Shaping a minibinder against a Fodinicurvata PAS domain

Our starting design is a 64-residue minibinder with three helices, set against a PAS domain-containing protein from Fodinicurvata.

The target sequence, which may be one domain of that protein: MLRTEEVALSQEGLPDLYRLYCYWNSLRSGGELPRKRHLDPLELRDLLDWIFLVEVRRSSDGQPDFIYRLVGEGIMSIHQIRMKGLRPQDLQPTQFGQIIYRHYCEALQREDAIVHSISGWQDSRTPHYCRILLPLSDESGAVCFFLAADHHPPSQRRQSEAYFRNAIQEQEEMPRLLELRGCLEQSHKV

The starting binder: MNLSPEERRIIERVEARMKGLGFELTPEFIDLIERVVADLARSSDLSSEEIVDEAIRILFQRQT

Modelled complex:
């Protein structure tokens, strides 16, 4: 069971996320959100393993859609999948992806920085990390990207890796479980 | 395309940095890196270090 909550950002508690926030805030002009074209990856180089970029799109019915455009190597090592081009709904387990989608919708509506803590239970193994979302706008002022970062405490990385590893293993087993269920249904018909 | 030893070293540094950002080094992306580095080397008097930095900025914006 995943538990998530919005948390306060502080230099003492979340120094790397705080540093990213300060960089993002320094790019604001006249209260406007920063633009993606103003991002300089060299200013972020100390954090690059833990940074990601999400594109915000609108489908034809107005529903927001989110696509990973850049995902740092540290984040990919936690999830053990290649995330670029995926959506939150493509992440595993499905419960995790659904919560991430809701967090991105919340950030989209707020149009300001937001930090969540993310914890959960699956077979007594839980992820435990924080993530910041920092909106970026297009020329019209609409949010078109999130600049984001994860903080995975080193002492808890094995827990988070195990959570996502278990989800991958369960997905690999699902087609086989569906085939077995089909076989049982066929025997009942005989 | 014939690349100088210096251009190859610059390209290798750009490739390592882009991989660290999470970009996959497909053959198509490697070709793009080579073109961006070659264009910078021909059209500017930037140092090798400055070419690496500017290539990363260009590639980041194009590929995101």
């Amino acid at each position: 069971m995943l538990r998530t909550e919005e948390v306060a950002l502080s230099q003492e508690g979340l120094p790397d996320l705080y540093r990213l926030y300060c960089y993002w805030n320094s790019l604001r002009s006249g209260g406007e959100l920063p633009r993606k074209r103003h991002l300089d990856p060299l200013e972020l180089r100390d954090l690059l393993d833990w940074i990601f970029l999400v594109e915000v799109r609108r489908s034809s019915d107005g529903q927001p859609d989110f696509i990973y455009r850049l995902v740092g190597e540290g984040i990919m090592s936690i999830h053990q999948i290649r995330m670029k081009g995926l959506r939150p709904q493509d992440l595993q387990p499905t419960q995790f992806g659904q919560i991430i989608y809701r967090h991105y919708c919340e950030a989209l509506q707020r149009e300001d920085a937001i930090v969540h803590s993310i914890s959960g239970w699956q077979d007594s193994r839980t992820p435990h990390y924080c993530r910041i979302l920092l909106p970026l706008s297009d020329e019209s002022g609409a949010v078109c990207f999130f600049l984001a970062a994860d903080h995975h405490p080193p002492s808890q990385r094995r827990q988070s890796e195990a959570y996502f590893r278990n989800a991958i293993q369960e997905q690999e087993e699902m087609p086989r479980l569906l085939e077995l269920r089909g076989c049982l249904e066929q025997s009942h018909k005989v | 395309m014939n690349l100088s030893p210096e251009e190859r070293r610059i390209i290798e540094r750009v490739e390592a940095r882009m991989k660290g950002l999470g970009f996959e080094l497909t053959p198509e992306f490697i070709d793009l890196i080579e073109r961006v580095v070659a264009d910078l080397a021909r059209s500017s008097d930037l140092s090798s270090e400055e070419i690496v930095d500017e290539a990363i900025r260009i590639l980041f914006q194009r590929q995101t």

The binder's third helix makes most of the contact. Its Asp53, Ile56 and Arg57 lie against the target's Leu42, with Ile56 also reaching Pro41 and Arg57 forming a salt bridge to Asp40. The binder's Phe60 rests on the target's Leu39, Pro41 and Leu70, while Gln61 and the terminal Thr64 hydrogen-bond to the target's Lys36. From the first helix and the following loop, the binder's Leu21 meets the target's Leu48 and Leu70, Phe23 meets Leu70, and Glu24 pairs with Arg82.

The structures are computed, as is every verdict on whether binding rises, falls or holds; nothing is measured. In each round, a script alters the best design so far, which we will call the working design.

We begin with p.Lys19Glu in the first helix and p.Gln61His in the third. This variant is predicted to show stronger binding than the starting design. The binder's Lys19 only grazes the target's Glu73, and Glu19 has no lasting partner. Gln61 hydrogen-bonds to the target's Lys36 and the backbone of Leu39, and leans on Arg37. His61 keeps bonds to both partners and lays its ring against Lys36, Arg37 and Leu39, while the binder's Phe60 gains the target's Leu53. A flat ring that can also hydrogen-bond plausibly suits this spot, though we cannot divide the credit between the substitutions. Both are carried forward.

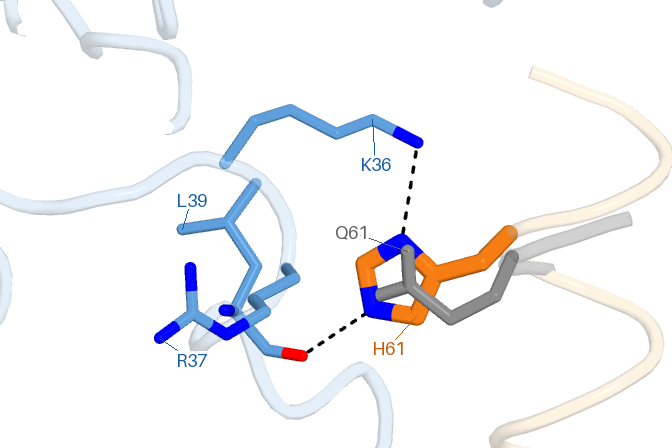
The p.Gln61His substitution beside the target's Lys36, Arg37 and Leu39, with the old side chain gray, the new one orange and target residues blue. Each close-up shows one of several predicted models, with close polar atoms joined by dashes; some don't hold up in repeat predictions, and the text doesn't count them.

With p.Leu21Tyr, in the first helix, the binder is predicted to grip the target better. In the working design, Leu21 touches the target's Leu48. Tyrosine keeps that contact, reaches Pro41 and hydrogen-bonds to its backbone, and the binder's Arg57 settles against Pro41 and Leu42. The likely advantage is a ring that covers nonpolar surface and carries a hydroxyl for the backbone beyond. We keep Tyr21.

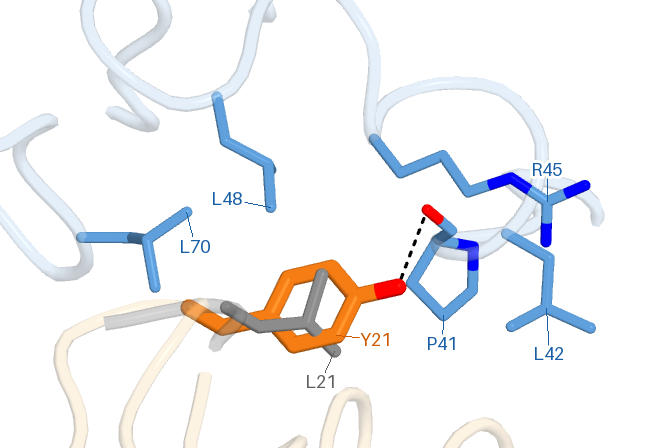
The p.Leu21Tyr substitution among the target's Pro41, Leu42, Arg45, Leu48 and Leu70.

Next comes p.His61Asp, and predicted binding deteriorates sharply. Aspartate forms a salt bridge with the target's Lys36, but gives up histidine's close fit against Lys36, Arg37 and Leu39, along with the bond to the Leu39 backbone. Apparently a complementary charge cannot replace that fit, so His61 stays.

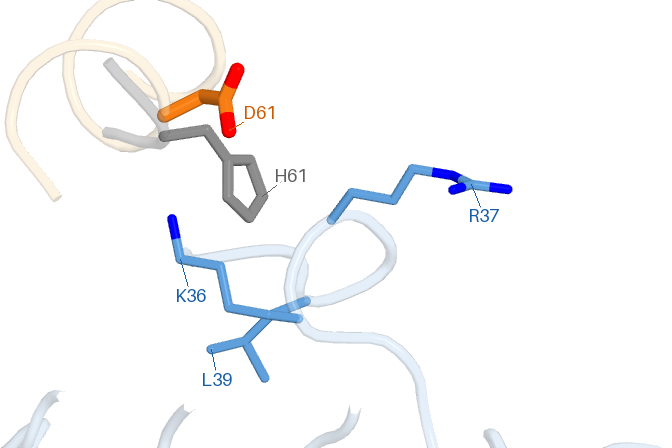
The p.His61Asp substitution beside the target's Lys36, Arg37 and Leu39.

The following round combines p.Ile56Tyr and p.Thr64Gly. In the model, this variant performs far worse than the working design, and it has no reliable placement on the target. The binder's Ile56 normally fits against the target's Pro41 and Leu42, where tyrosine may be too bulky. Thr64 bonds to the target's Lys36 and touches Leu53, and glycine has no side chain to offer. Either change could be responsible, and both are dropped.

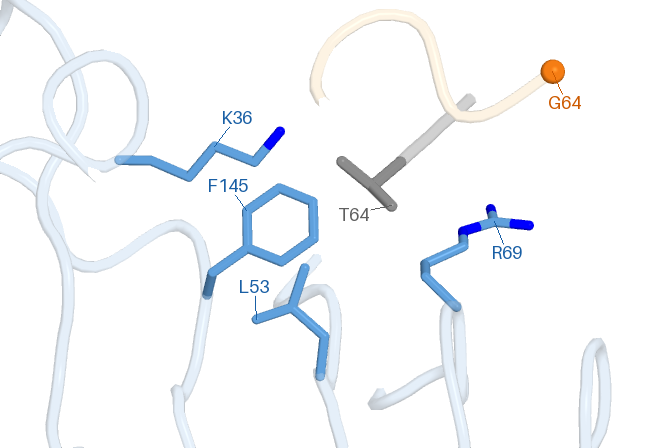
The p.Thr64Gly substitution, laid onto the earlier design's pose, with the target's Lys36, Leu53, Arg69 and Phe145.

The p.Arg57Gly variant is expected to bind far more weakly than the working design. Again the model cannot place the binder with confidence. Arg57 lies along the target's Asp40, Pro41 and Leu42 and pairs its charge with Asp40. Glycine removes that whole side chain and may also loosen the third helix. We retain arginine.

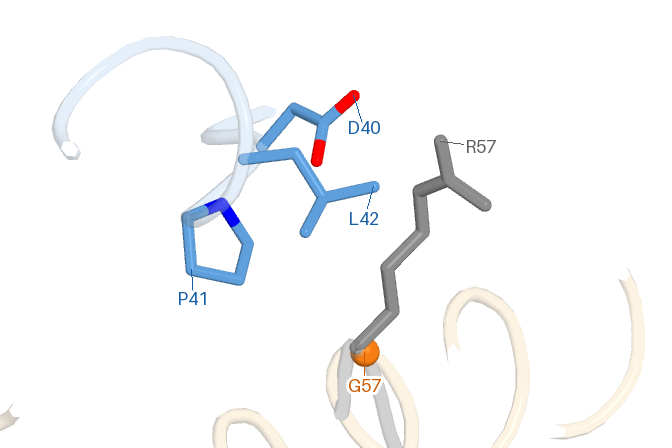
The p.Arg57Gly substitution, laid onto the earlier design's pose, with the target's Asp40, Pro41 and Leu42.

With p.Phe23Leu, in the loop after the first helix, the binder is expected to hold the target less well. Phenylalanine rests on the target's Leu70, whereas leucine meets Lys84 instead, and the backbone of the binder's Gln63 also bonds to Lys84. These new contacts seem a poor trade for an aromatic ring against a nonpolar strand residue. Phe23 stays.

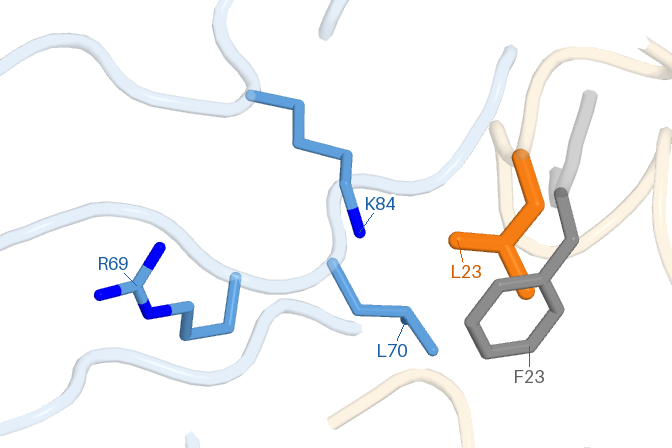
The p.Phe23Leu substitution near the target's Arg69, Leu70 and Lys84.

Now take p.Asp53Asn, in the third helix: computed binding holds steady. Both side chains lie against the target's Leu42 and are similar in size, which suggests that the negative charge matters little here. The working design is unchanged.

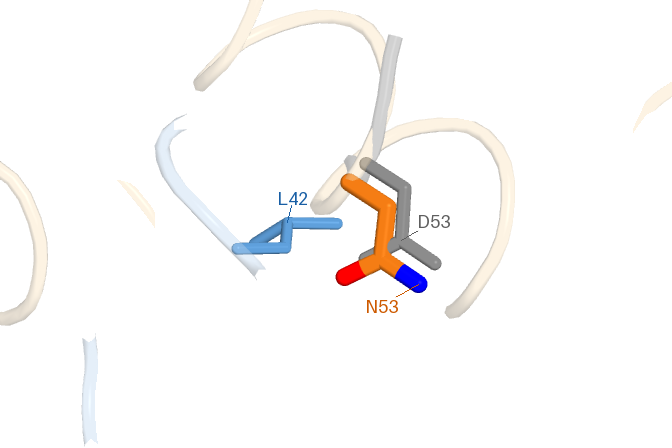
The p.Asp53Asn substitution beside the target's Leu42.

Against the target, the p.Asp31Glu variant is predicted to perform on par with the working design. This position is in the second helix, and neither acid makes sustained contact with the target, so the extra length presumably has nothing to act on. We stay with Asp31.

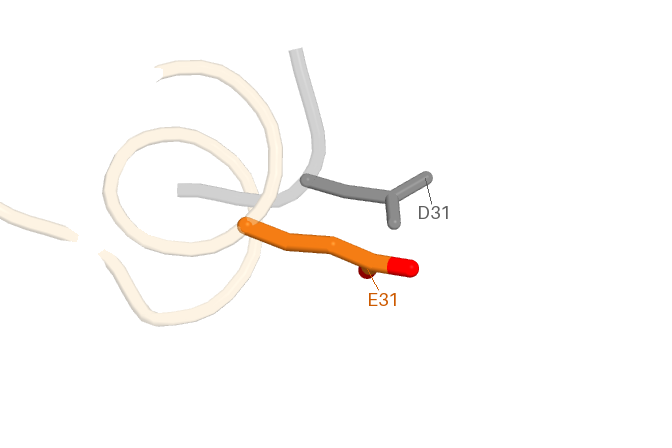
The p.Asp31Glu substitution, with no target residue near enough to draw.

The p.Phe60Ser variant is predicted to show much weaker binding. No dependable bound arrangement emerges for it. The binder's Phe60 spans a nonpolar patch made of the target's Leu39, Pro41, Leu53 and Leu70. Small, polar serine would leave that patch uncovered, probably removing a central anchor. Phenylalanine remains.

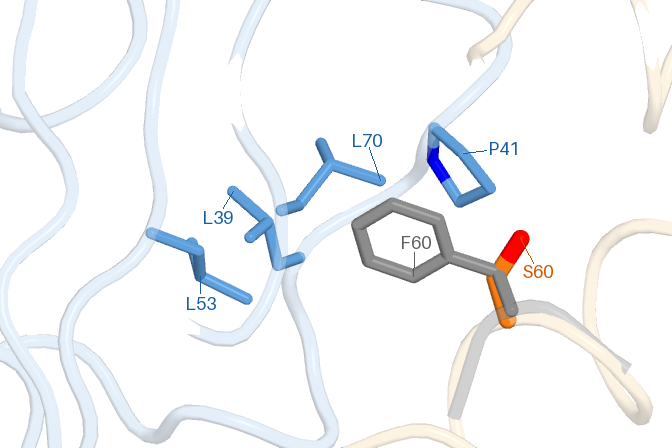
The p.Phe60Ser substitution, laid onto the earlier design's pose, with the target's Leu39, Pro41, Leu53 and Leu70.

With p.Arg57Gln, the modelled grip on the target is far worse. Glutamine still touches the target's Pro41, but offers Asp40 a neutral hydrogen bond in place of the salt bridge, and it loses Leu42. The binder's Ile56 also slips off Leu42, and its Arg17 is no longer close to the like-charged Arg45 of the target. A shorter, uncharged side chain seems unable to hold this region together, and the substitution is set aside.

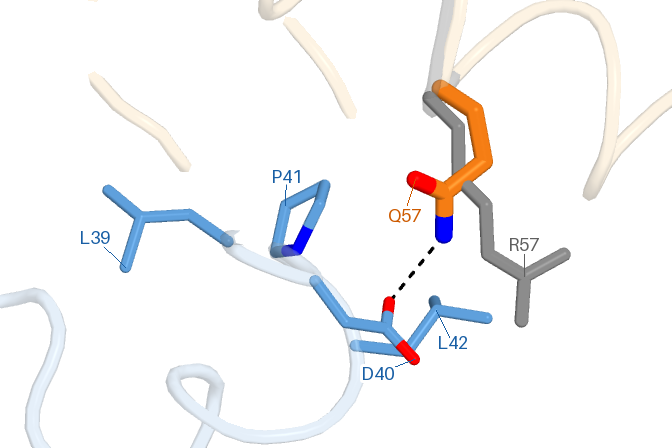
The p.Arg57Gln substitution beside the target's Leu39, Asp40, Pro41 and Leu42.

Then we have p.Arg57Lys, for which predicted binding falls steeply. Lysine preserves the positive charge, yet it touches only the target's Pro41, with no salt bridge to Asp40 and no contact with Leu42. Taking glycine, glutamine and lysine together, we can infer that the site favors arginine's reach and its broad guanidinium group. Arg57 stays.

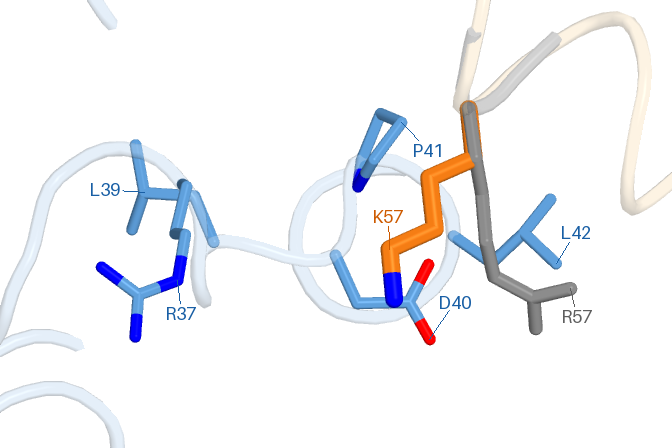
The p.Arg57Lys substitution beside the target's Arg37, Leu39, Asp40, Pro41 and Leu42.

In the model, the p.Gly20Glu variant performs better than the working design. Gly20, in the first helix, only brushes the target's Leu48. Glutamate forms a salt bridge with the target's Arg45, and the binder's Arg17 now lies against Arg45 too. The acid may ease the repulsion between those arginines, and it also suits a helix better than glycine does. Glu20 joins the working design.

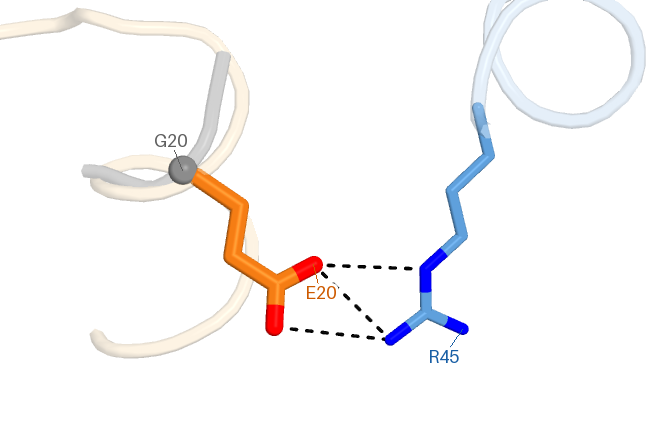
The p.Gly20Glu substitution beside the target's Arg45.

The variant pairing p.Glu20Gln with p.Ile56Val is expected to bind more weakly. Gln20 loses the salt bridge to the target's Arg45 and just skims Leu48, and the binder's Arg17 no longer rests on Arg45. Valine, a carbon smaller than isoleucine, hardly reaches the target's Pro41 and Leu42. Both losses are plausible causes, and this round cannot separate them. Neither substitution is kept.

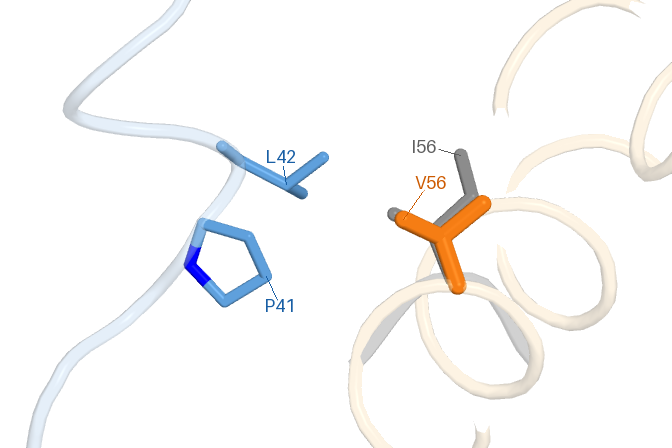
The p.Ile56Val substitution beside the target's Pro41 and Leu42.

With p.Val52Arg, in the third helix, the binder is predicted to grip about as well as before. Neither valine nor arginine engages the target in a lasting way. The binder's Arg57 loses its contact with the target's Leu42 at no evident cost, so that contact may be dispensable. We keep Val52.

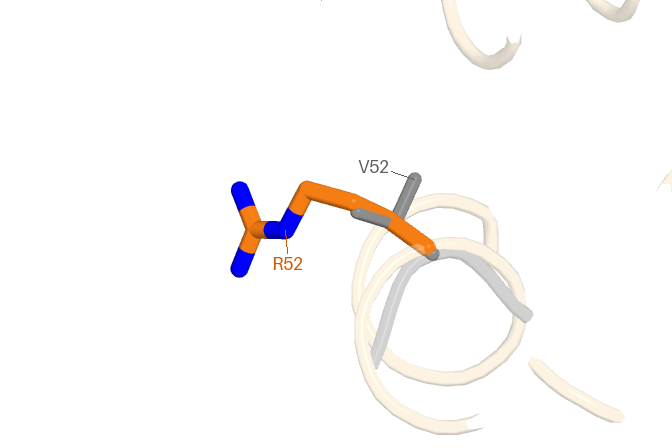
The p.Val52Arg substitution, with no target residue near enough to draw.

Now consider p.Glu19Pro in the first helix, p.Ser47Asn in a loop and p.Glu49Gln in the third helix: computed binding improves. None of these positions holds a steady contact with the target, before or after, and the binder's Arg57 again lets go of the target's Leu42. The contacts do not explain the gain, and no single substitution can claim it. All three are carried forward.

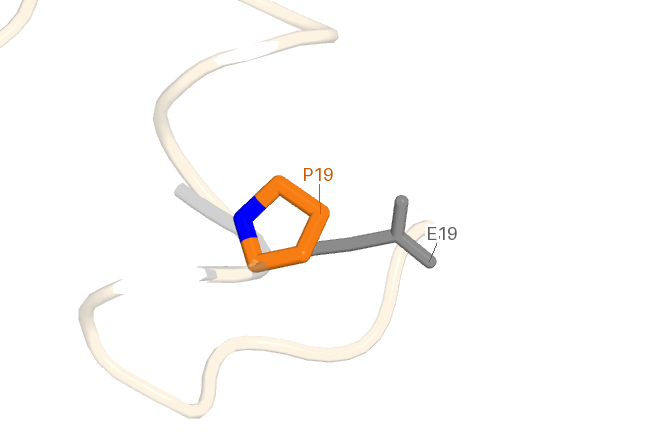
The p.Glu19Pro substitution, with no target residue near enough to draw.

That gives us the best design overall, with a confidently modelled interface and far better predicted binding than the start. It carries p.Lys19Pro, p.Gly20Glu, p.Leu21Tyr, p.Ser47Asn, p.Glu49Gln and p.Gln61His.

Its sequence: MNLSPEERRIIERVEARMPEYGFELTPEFIDLIERVVADLARSSDLNSQEIVDEAIRILFHRQT

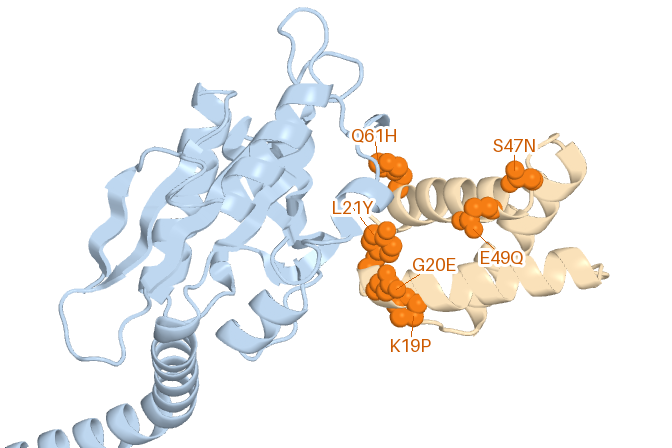
The whole final complex, with the target pale blue, the binder pale orange and side chains that differ from the start as orange spheres.

So what does this target want from a binder? The predictions favor aromatic cover for its nonpolar surface: the binder's Phe60 over Leu39, Pro41, Leu53 and Leu70, Phe23 on Leu70, and Tyr21 across Leu48 and Pro41 with a hydrogen bond to the backbone. Around that core, they favor arginine at binder position 57 for the target's Asp40, glutamate at 20 for its Arg45, and histidine at 61 against Lys36, Arg37 and Leu39. Ile56 and Thr64 seem worth keeping, although each was changed only alongside another substitution. Binder positions 31, 52 and 53 tolerate the replacements tried.

The predictions argue against shrinking Phe23 or Phe60, and against choosing residues by charge alone. Lysine at 57 and aspartate at 61 both complement a target charge, yet both lose close contacts and are expected to bind far more weakly.